Side-chain changes in a minibinder against a Dickeya reductase

The starting design was a 69-residue minibinder with a lysine-rich stretch and an acidic tail. It could not be placed with confidence on its target, 3-oxoacyl-[acyl-carrier protein] reductase from Dickeya, an enzyme of fatty acid synthesis. Every structure and binding effect described here was computed rather than measured.

Target sequence: MANVSKITTTLHGLVNVIGGGRPCNIRDLDLDDWDFSLALNLTAPFHCLQLALPLLERAKGSVINFSSVAAYTGGAFGPHYASVKSGILGLTRSAARELGPYGIRVNAISPGPVDTEMTHSLPAEVLKKIIDETPLRRMVTTSEIASAVNYFLDEATSTTGQSLVIDGGRFFN

Starting binder sequence: MKFYYNVILVPAKKKKSKKKRKVSPEVIELAKKLQKKFKEIENPEIRIVNDDDDDGVEIPPFEIEEEEE

The two are predicted to dock like this:
């Protein structure tokens, strides 16, 4: 009977769905909130990648990071959020360059407003404004976001270092 | 808007088997390391999601950006 070391498990994908935060203007933002946003939205995804890297190398897996259209536009949440989401784009590009030789692809998804239970609770006039300003005249669905993640995981074999904006056409990068 | 932290670990697909094996110790250990490291973060969630069925990887709920003028 063979001894075994068995099945070597590897990691096909790492998906960092990290975000949120308290909206705040430059004038009112204290440094503790700034530091917390950096820790949550930028440092944590980097550290996850660093820890997962040996398993990703073995599977030639891929990484999908969640940024935001705020990384491009400044957004409505304030400087801490836009800064860390822009930082995610930099992390994505740097990791893609370094890890490409290992067969690891690293990409980002940059959503705009998405149709969730949270957005259903917004005032009707806010929802109307979002829809009226969206070329596709509707909000993006969570199913559409999931489809993009699965495309990057399984099918986007020649794509690395990129950000895919999914916002119904509100922003063109 | 609430902070959220959803890290999704997608293990490599196993060879065909009618019985699904447990996720390997290395992926579980990674998930435990992440959970311990980020214990202080509000609403941490580390998920191990198998990509075994035809539906693909399901993405947990996430909060949206609010628009302001």
């Amino acid at each position: 009977m063979a001894n075994v070391s068995k099945i070597t498990t590897t990691l096909h994908g790492l998906v960092n769905v990290i975000g949120g935060g308290r909206p705040c203007n430059i004038r009112d933002l204290d440094l503790d909130d700034w530091d917390f946003s950096l820790a949550l939205n930028l440092t944590a995804p980097f550290h996850c990648l660093q820890l997962a890297l040996p398993l990703l190398e073995r599977a030639k897996g891929s990484v999908i990071n969640f940024s935001s259209v705020a990384a491009y536009t400044g957004g409505a949440f304030g400087p801490h959020y836009a800064s860390v989401k822009s930082g995610i784009l930099g992390l994505t590009r740097s990791a893609a360059r370094e890890l490409g030789p290992y067969g690891i692809r690293v990409n980002a998804i940059s959503p705009g407003p998405v149709d969730t239970e949270m957005t259903h609770s917004l005032p009707a006039e806010v929802l109307k404004k979002i829809i009226d300003e969206t070329p596709l005249r509707r909000m993006v669905t969570t199913s559409e976001i999931a489809s993009a993640v699965n495309y990057f995981l399984d099918e986007a074999t020649s794509t690395t270092g990129q950000s895919l904006v999914i916002d119904g056409g509100r922003f063109f990068n | 808007m609430k902070f959220y932290y959803n890290v999704i670990l997608v293990p490599a697909k196993k060879k065909k088997s009618k019985k699904k094996r447990k996720v390997s110790p290395e992926v579980i250990e990674l998930a435990k390391k992440l959970q311990k490291k980020f214990k202080e973060i509000e609403n941490p969630e580390i998920r191990i999601v198998n990509d075994d069925d035809d539906d693909g990887v399901e993405i947990p709920p996430f909060e949206i950006e609010e628009e302001e003028e």

The first variant, F62→M + E68→I, changed two binder loop residues with no reliable contacts. It was predicted to bind about as avidly as the starting design. It still lacked a dependable placement, and neither mutation was kept.

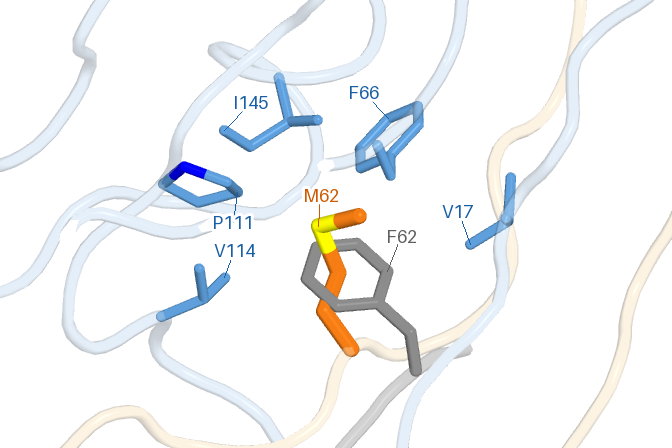
F62→M near target F66, P111 and V114, with the old side chain gray, the new one orange and target residues blue. Only one of the repeated predictions is pictured each time, with dashes for its possible hydrogen bonds; some don't hold up in repeat predictions, and the text doesn't count them.

Y5→M + E63→P altered a strand residue and a loop residue, both without established partners. Against the target, this form was predicted to perform far better, and it became the best design so far. The binder now had a defined placement, with M5 against target I18 and L40, and P63 against target M118. Flexible methionine may have fitted where tyrosine could not, or proline may have stiffened the loop; the pairing left the credit undivided.

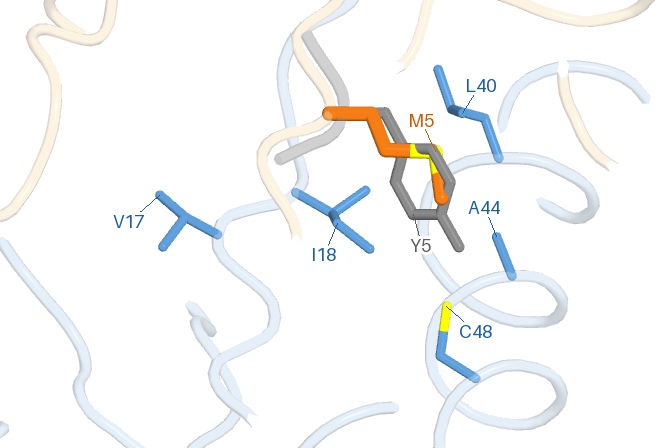
Y5→M beside target I18, L40 and A44.

In F3→E + S24→T, the binder loop residue F3 had lain against target G20, G21, F36 and L40, and S24 had hydrogen-bonded to target T9. According to the prediction, this variant bound better than the best design so far, and both mutations were carried forward. E3 kept those neighbours except G20, while T24 gave up the hydrogen bonds and rested on target T10. Binder I41 gained target A39, and binder V7 lost target I18. These exchanges did not clearly explain the gain.

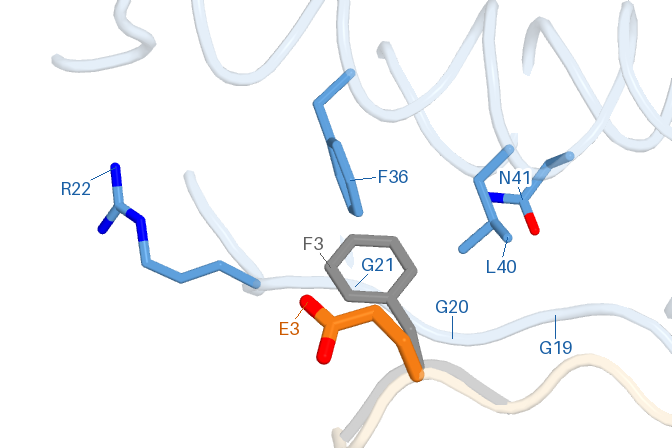
F3→E beside target G21, F36 and L40.

L9→N + P63→A replaced a strand leucine resting on target L11 and the proline, which now only grazed target M118. This binder was expected to bind far less avidly than the best design so far, and was discarded. It had no reliable placement, perhaps because a hydrophobic contact or the loop's rigidity had gone.

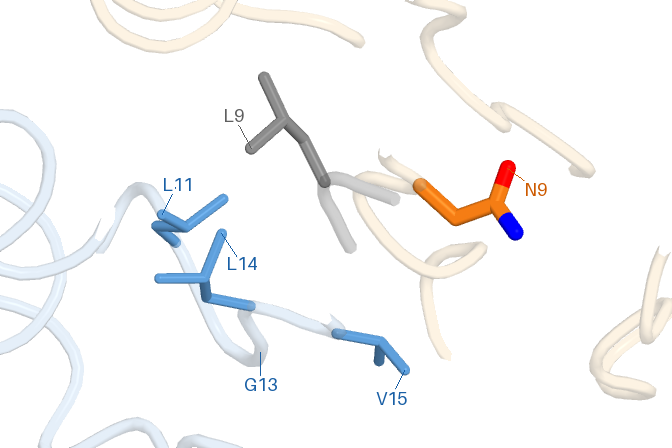
L9→N, overlaid on the earlier pose, near target L11 and L14.

E26→R + L34→N changed the binder's helix, where E26 had touched target L55 and formed a salt bridge with target R58, and L34 had met target C48 and L51. Predicted performance was far worse, and the pair was dropped. The position of the binder became uncertain. Arginine could have repelled R58, and asparagine probably suited the nonpolar patch poorly.

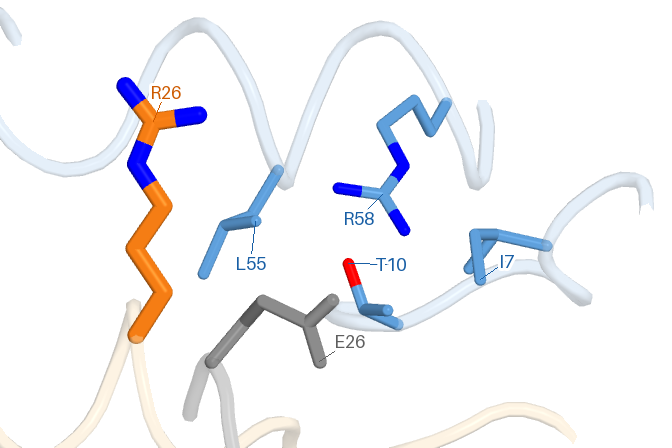
E26→R, overlaid on the earlier pose, near target L55 and R58.

L9→G + E66→S shortened two side chains: L9, which had touched target L11, and E66, which had lain along target P113 and I130 and paired with target R170. The prediction put binding far below that of the best design so far, which stood. No trustworthy pose remained. Glycine may have loosened the strand, while serine could not replace the salt bridge.

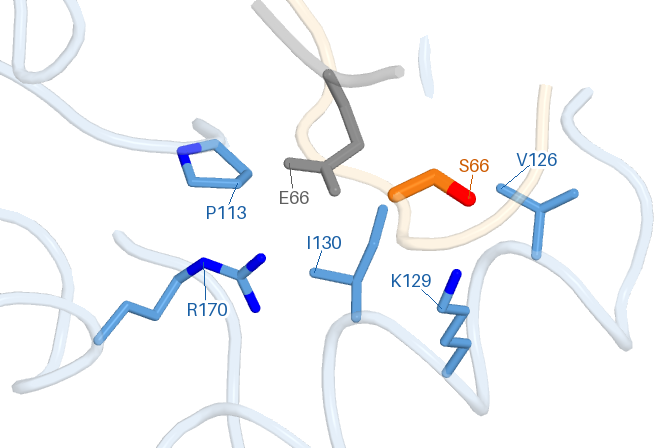
E66→S, overlaid on the earlier pose, near target P113, I130 and R170.

In M5→N + F62→W, the methionine had contacted target I18, and the phenylalanine had nestled among target F66, P111 and V114. This binder was expected to bind far less avidly, and was set aside. The model could no longer place it. A polar amide at a hydrophobic contact, or an oversized ring in the pocket, could have been responsible.

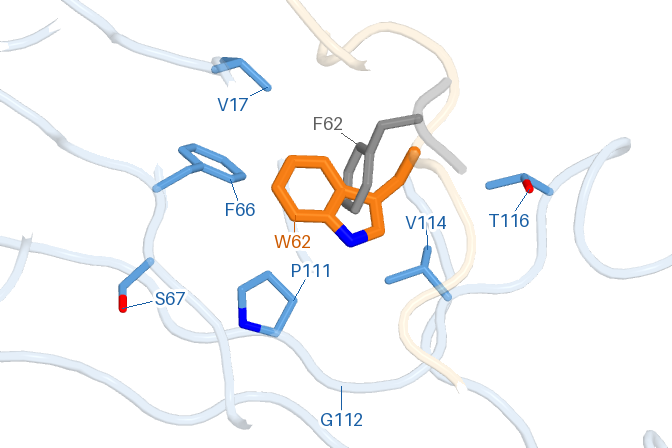
F62→W among target F66, P111 and V114.

L34→P + F38→N replaced helix residues that had covered target C48 and L51, and target A44, H47 and C48, respectively. The form was predicted to perform far worse and was not retained. Its placement was unresolved. Proline lacks the backbone hydrogen a helix needs, and asparagine offers little nonpolar surface, so both mutations plausibly hurt.

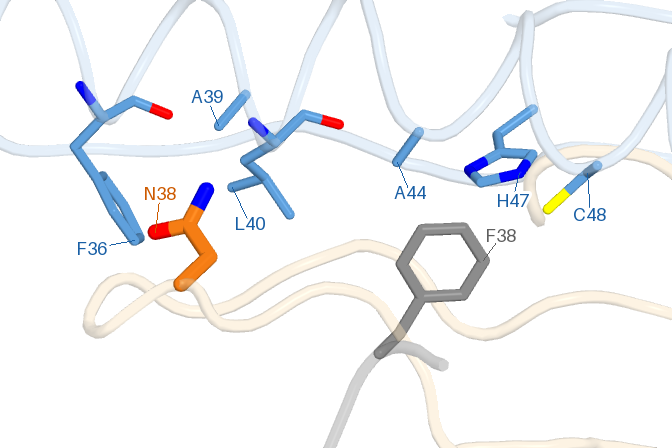
F38→N, overlaid on the earlier pose, near target A44, H47 and C48.

In R21→M + E66→V, the loop arginine had only brushed target H12, while E66 had met target P113, I130 and R170. According to the prediction, the variant bound worse than the best design so far, so it was dropped. M21 found no lasting partner, and V66 kept only I130. Binder T24 gained a hydrogen bond to the backbone of target T9, but binder I59 and I64 lost target I145 and T119, and binder D51 approached the like-charged target D154. The lost salt bridge and this repulsion may both have contributed.

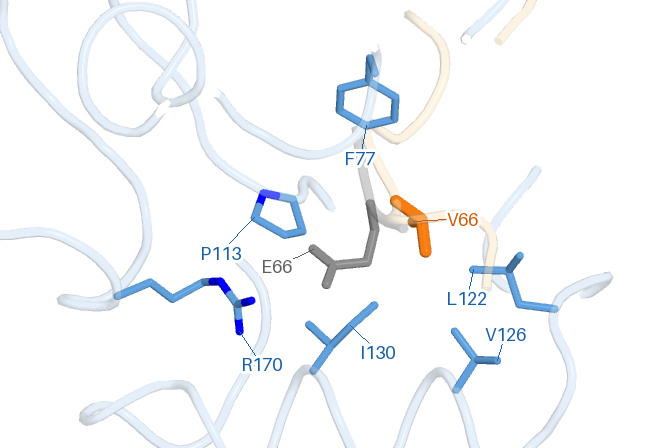
E66→V near target P113, I130 and R170.

E3→D + V10→A trimmed E3, which had touched target G21, F36 and L40, and V10, which had lain against target H12 and G13 and bonded to their backbone. Far less avid binding was predicted, and neither mutation was kept. D3 hydrogen-bonded to the G21 backbone and still met F36 and L40; A10 kept its backbone bonds but no longer packed against H12. Binder M1 lost its backbone bond to target G21, and binder Y4 and I41 lost target G20 and A39. The shorter side chains may have seated the strand less snugly.

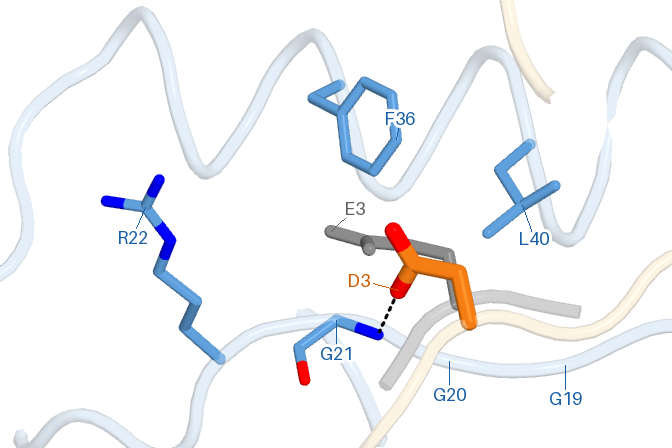
E3→D beside target G21, F36 and L40.

R21→M + L34→M replaced the arginine at the fringe of target H12 and the leucine on target C48 and L51. The form was predicted to perform worse than the best design so far, which remained in place. M34 kept both contacts, M21 skimmed target T8, and binder F62 gained target I145. Binder D51 again neared target D154. Both variants containing R21→M thus shared a possible repulsion, although neither isolated that mutation.

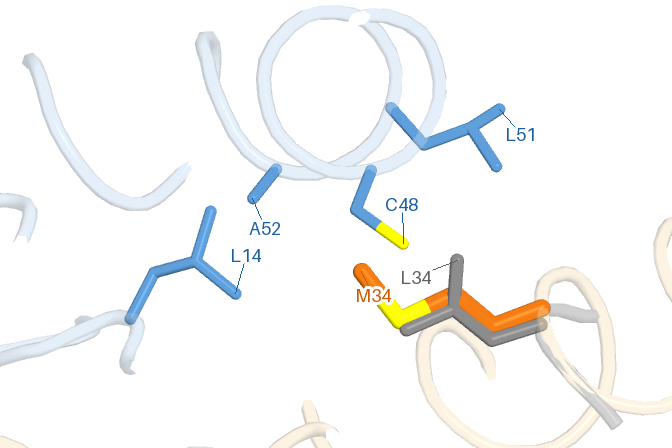
L34→M beside target C48 and L51.

M5→L + F38→I exchanged one hydrophobic residue for another at the contacts with target I18 and with target A44, H47 and C48. Predicted binding was far worse, and the variant was discarded. No dependable pose emerged, suggesting that shape mattered as well as hydrophobicity. Leucine is less adaptable than methionine, and isoleucine branches close to the helix backbone.

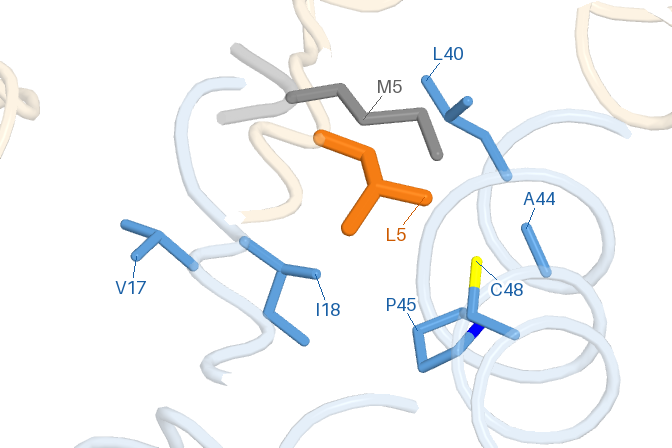
M5→L near target I18, L40 and A44.

In V10→L + K37→F, the valine had sat against target H12 and G13, bonded to their backbone, and the helix lysine had lain along target H47. This binder was expected to bind far less avidly and was not pursued. Its location became uncertain, possibly because either bulkier side chain crowded the interface.

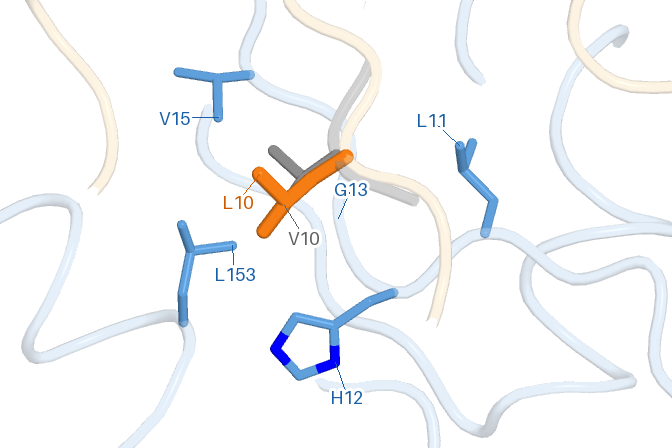
V10→L near target H12, G13 and V15.

A12→S + E69→I changed a loop alanine that had touched target T9 and T10, with a backbone bond to T10, and the terminal glutamate, which had grazed target K129. The form was predicted to perform on a par with the best design so far, and was not adopted. S12 preserved the alanine's contacts, and I69 met target V126. Binder L9 lost target L11, and binder E67 neared the like-charged target E133. Both mutated positions appeared tolerant, unless their effects cancelled.

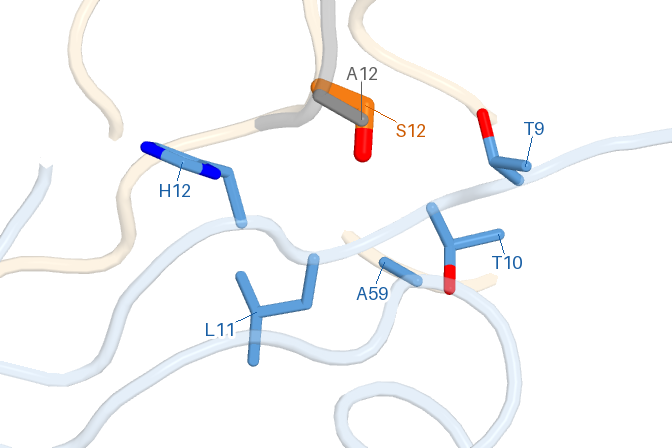
A12→S beside target T9 and T10.

In L9→K + E65→Q, the leucine had touched target L11, while the glutamate had hydrogen-bonded to target S68 and Y81 and rested against target F77 and Y81. According to the prediction, the variant bound far worse, and it was dropped. It could not be reliably positioned. Lysine may have suited the nonpolar site poorly, or glutamine may have accepted the hydroxyl hydrogen bonds less well than a carboxylate.

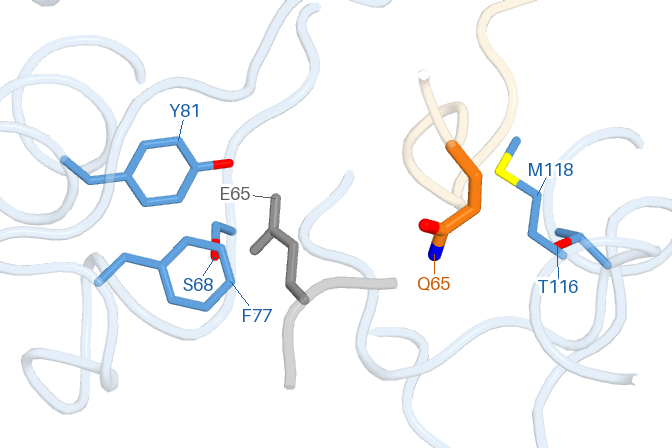
E65→Q, overlaid on the earlier pose, near target S68, F77 and Y81.

N6→F + V7→S altered adjacent strand residues, of which N6 had paired with the backbone of target V17 and V7 had touched target C48. This binder was expected to bind far less avidly, so the best design so far stood. No clear placement survived. Backbone bonds need no particular side chain, so ring bulk or the loss of a strand-favoring, nonpolar valine seemed the likelier cause.

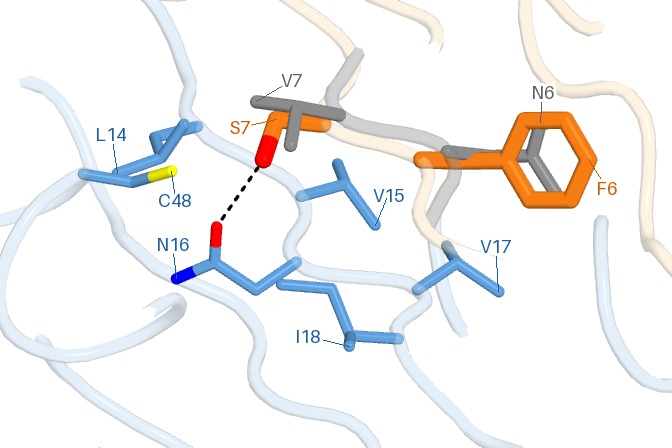
V7→S and N6→F near target V17 and C48.

F38→L + N50→D replaced the helix phenylalanine on target A44, H47 and C48, and a loop asparagine with no persistent partner. The form was predicted to perform better than the best design so far, and both mutations were kept. L38 retained A44 and C48 but not H47, and D50 remained without a partner. Binder M5 regained target L40, and binder E67 formed a salt bridge with target R170 while nearing target E133. Leucine may have let the helix settle closer without isoleucine's awkward branching, although an indirect effect of D50 could not be excluded.

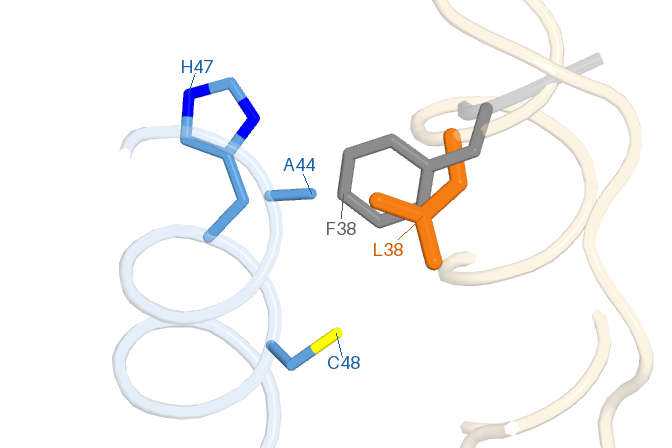
F38→L beside target A44, H47 and C48.

The best design overall carried F3→E + Y5→M + S24→T + F38→L + N50→D + E63→P. It had a confidently modelled interface and was predicted to bind far better than the start.

Final binder sequence: MKEYMNVILVPAKKKKSKKKRKVTPEVIELAKKLQKKLKEIENPEIRIVDDDDDDGVEIPPFPIEEEEE

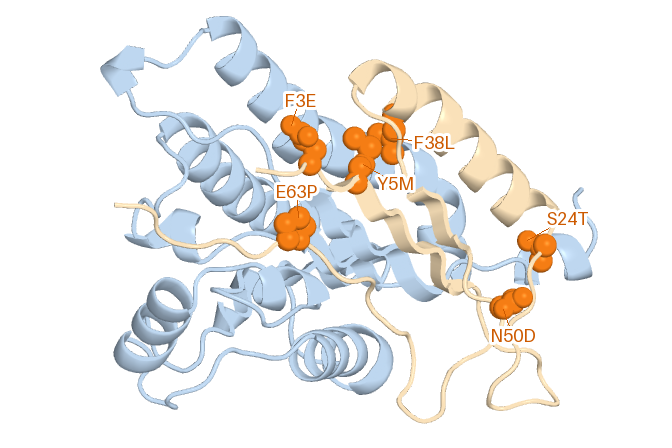
The final complex, with the target pale blue, the binder pale orange and side chains that differ from the start as orange spheres.

Because mutations always came in pairs, preferences at individual positions remained inferences. The predictions favored a binder strand pairing its backbone, through Y4, N6, I8 and V10, with the target stretch from H12 to G19. They favored glutamate just before it at position 3, flexible methionine at 5 against target I18 and L40, and nonpolar V7, L9 and V10. On the helix, they favored aliphatic L30, L34, L38 and I41 over the target surface from A39 to L55. In the tail, they favored phenylalanine at 62 among target F66, P111 and V114, proline at 63 by target M118, glutamate at 65 for target S68 and Y81, and an acidic residue within reach of target R170.

The predictions disfavored variants with polar residues at the hydrophobic contacts, proline within the helix, a larger ring at 62, either alanine or leucine at 10, a positive charge facing target R58, or an acid drawn toward target D154. Even conservative exchanges accompanied large predicted losses, suggesting that this target required a close match of shape as well as chemistry.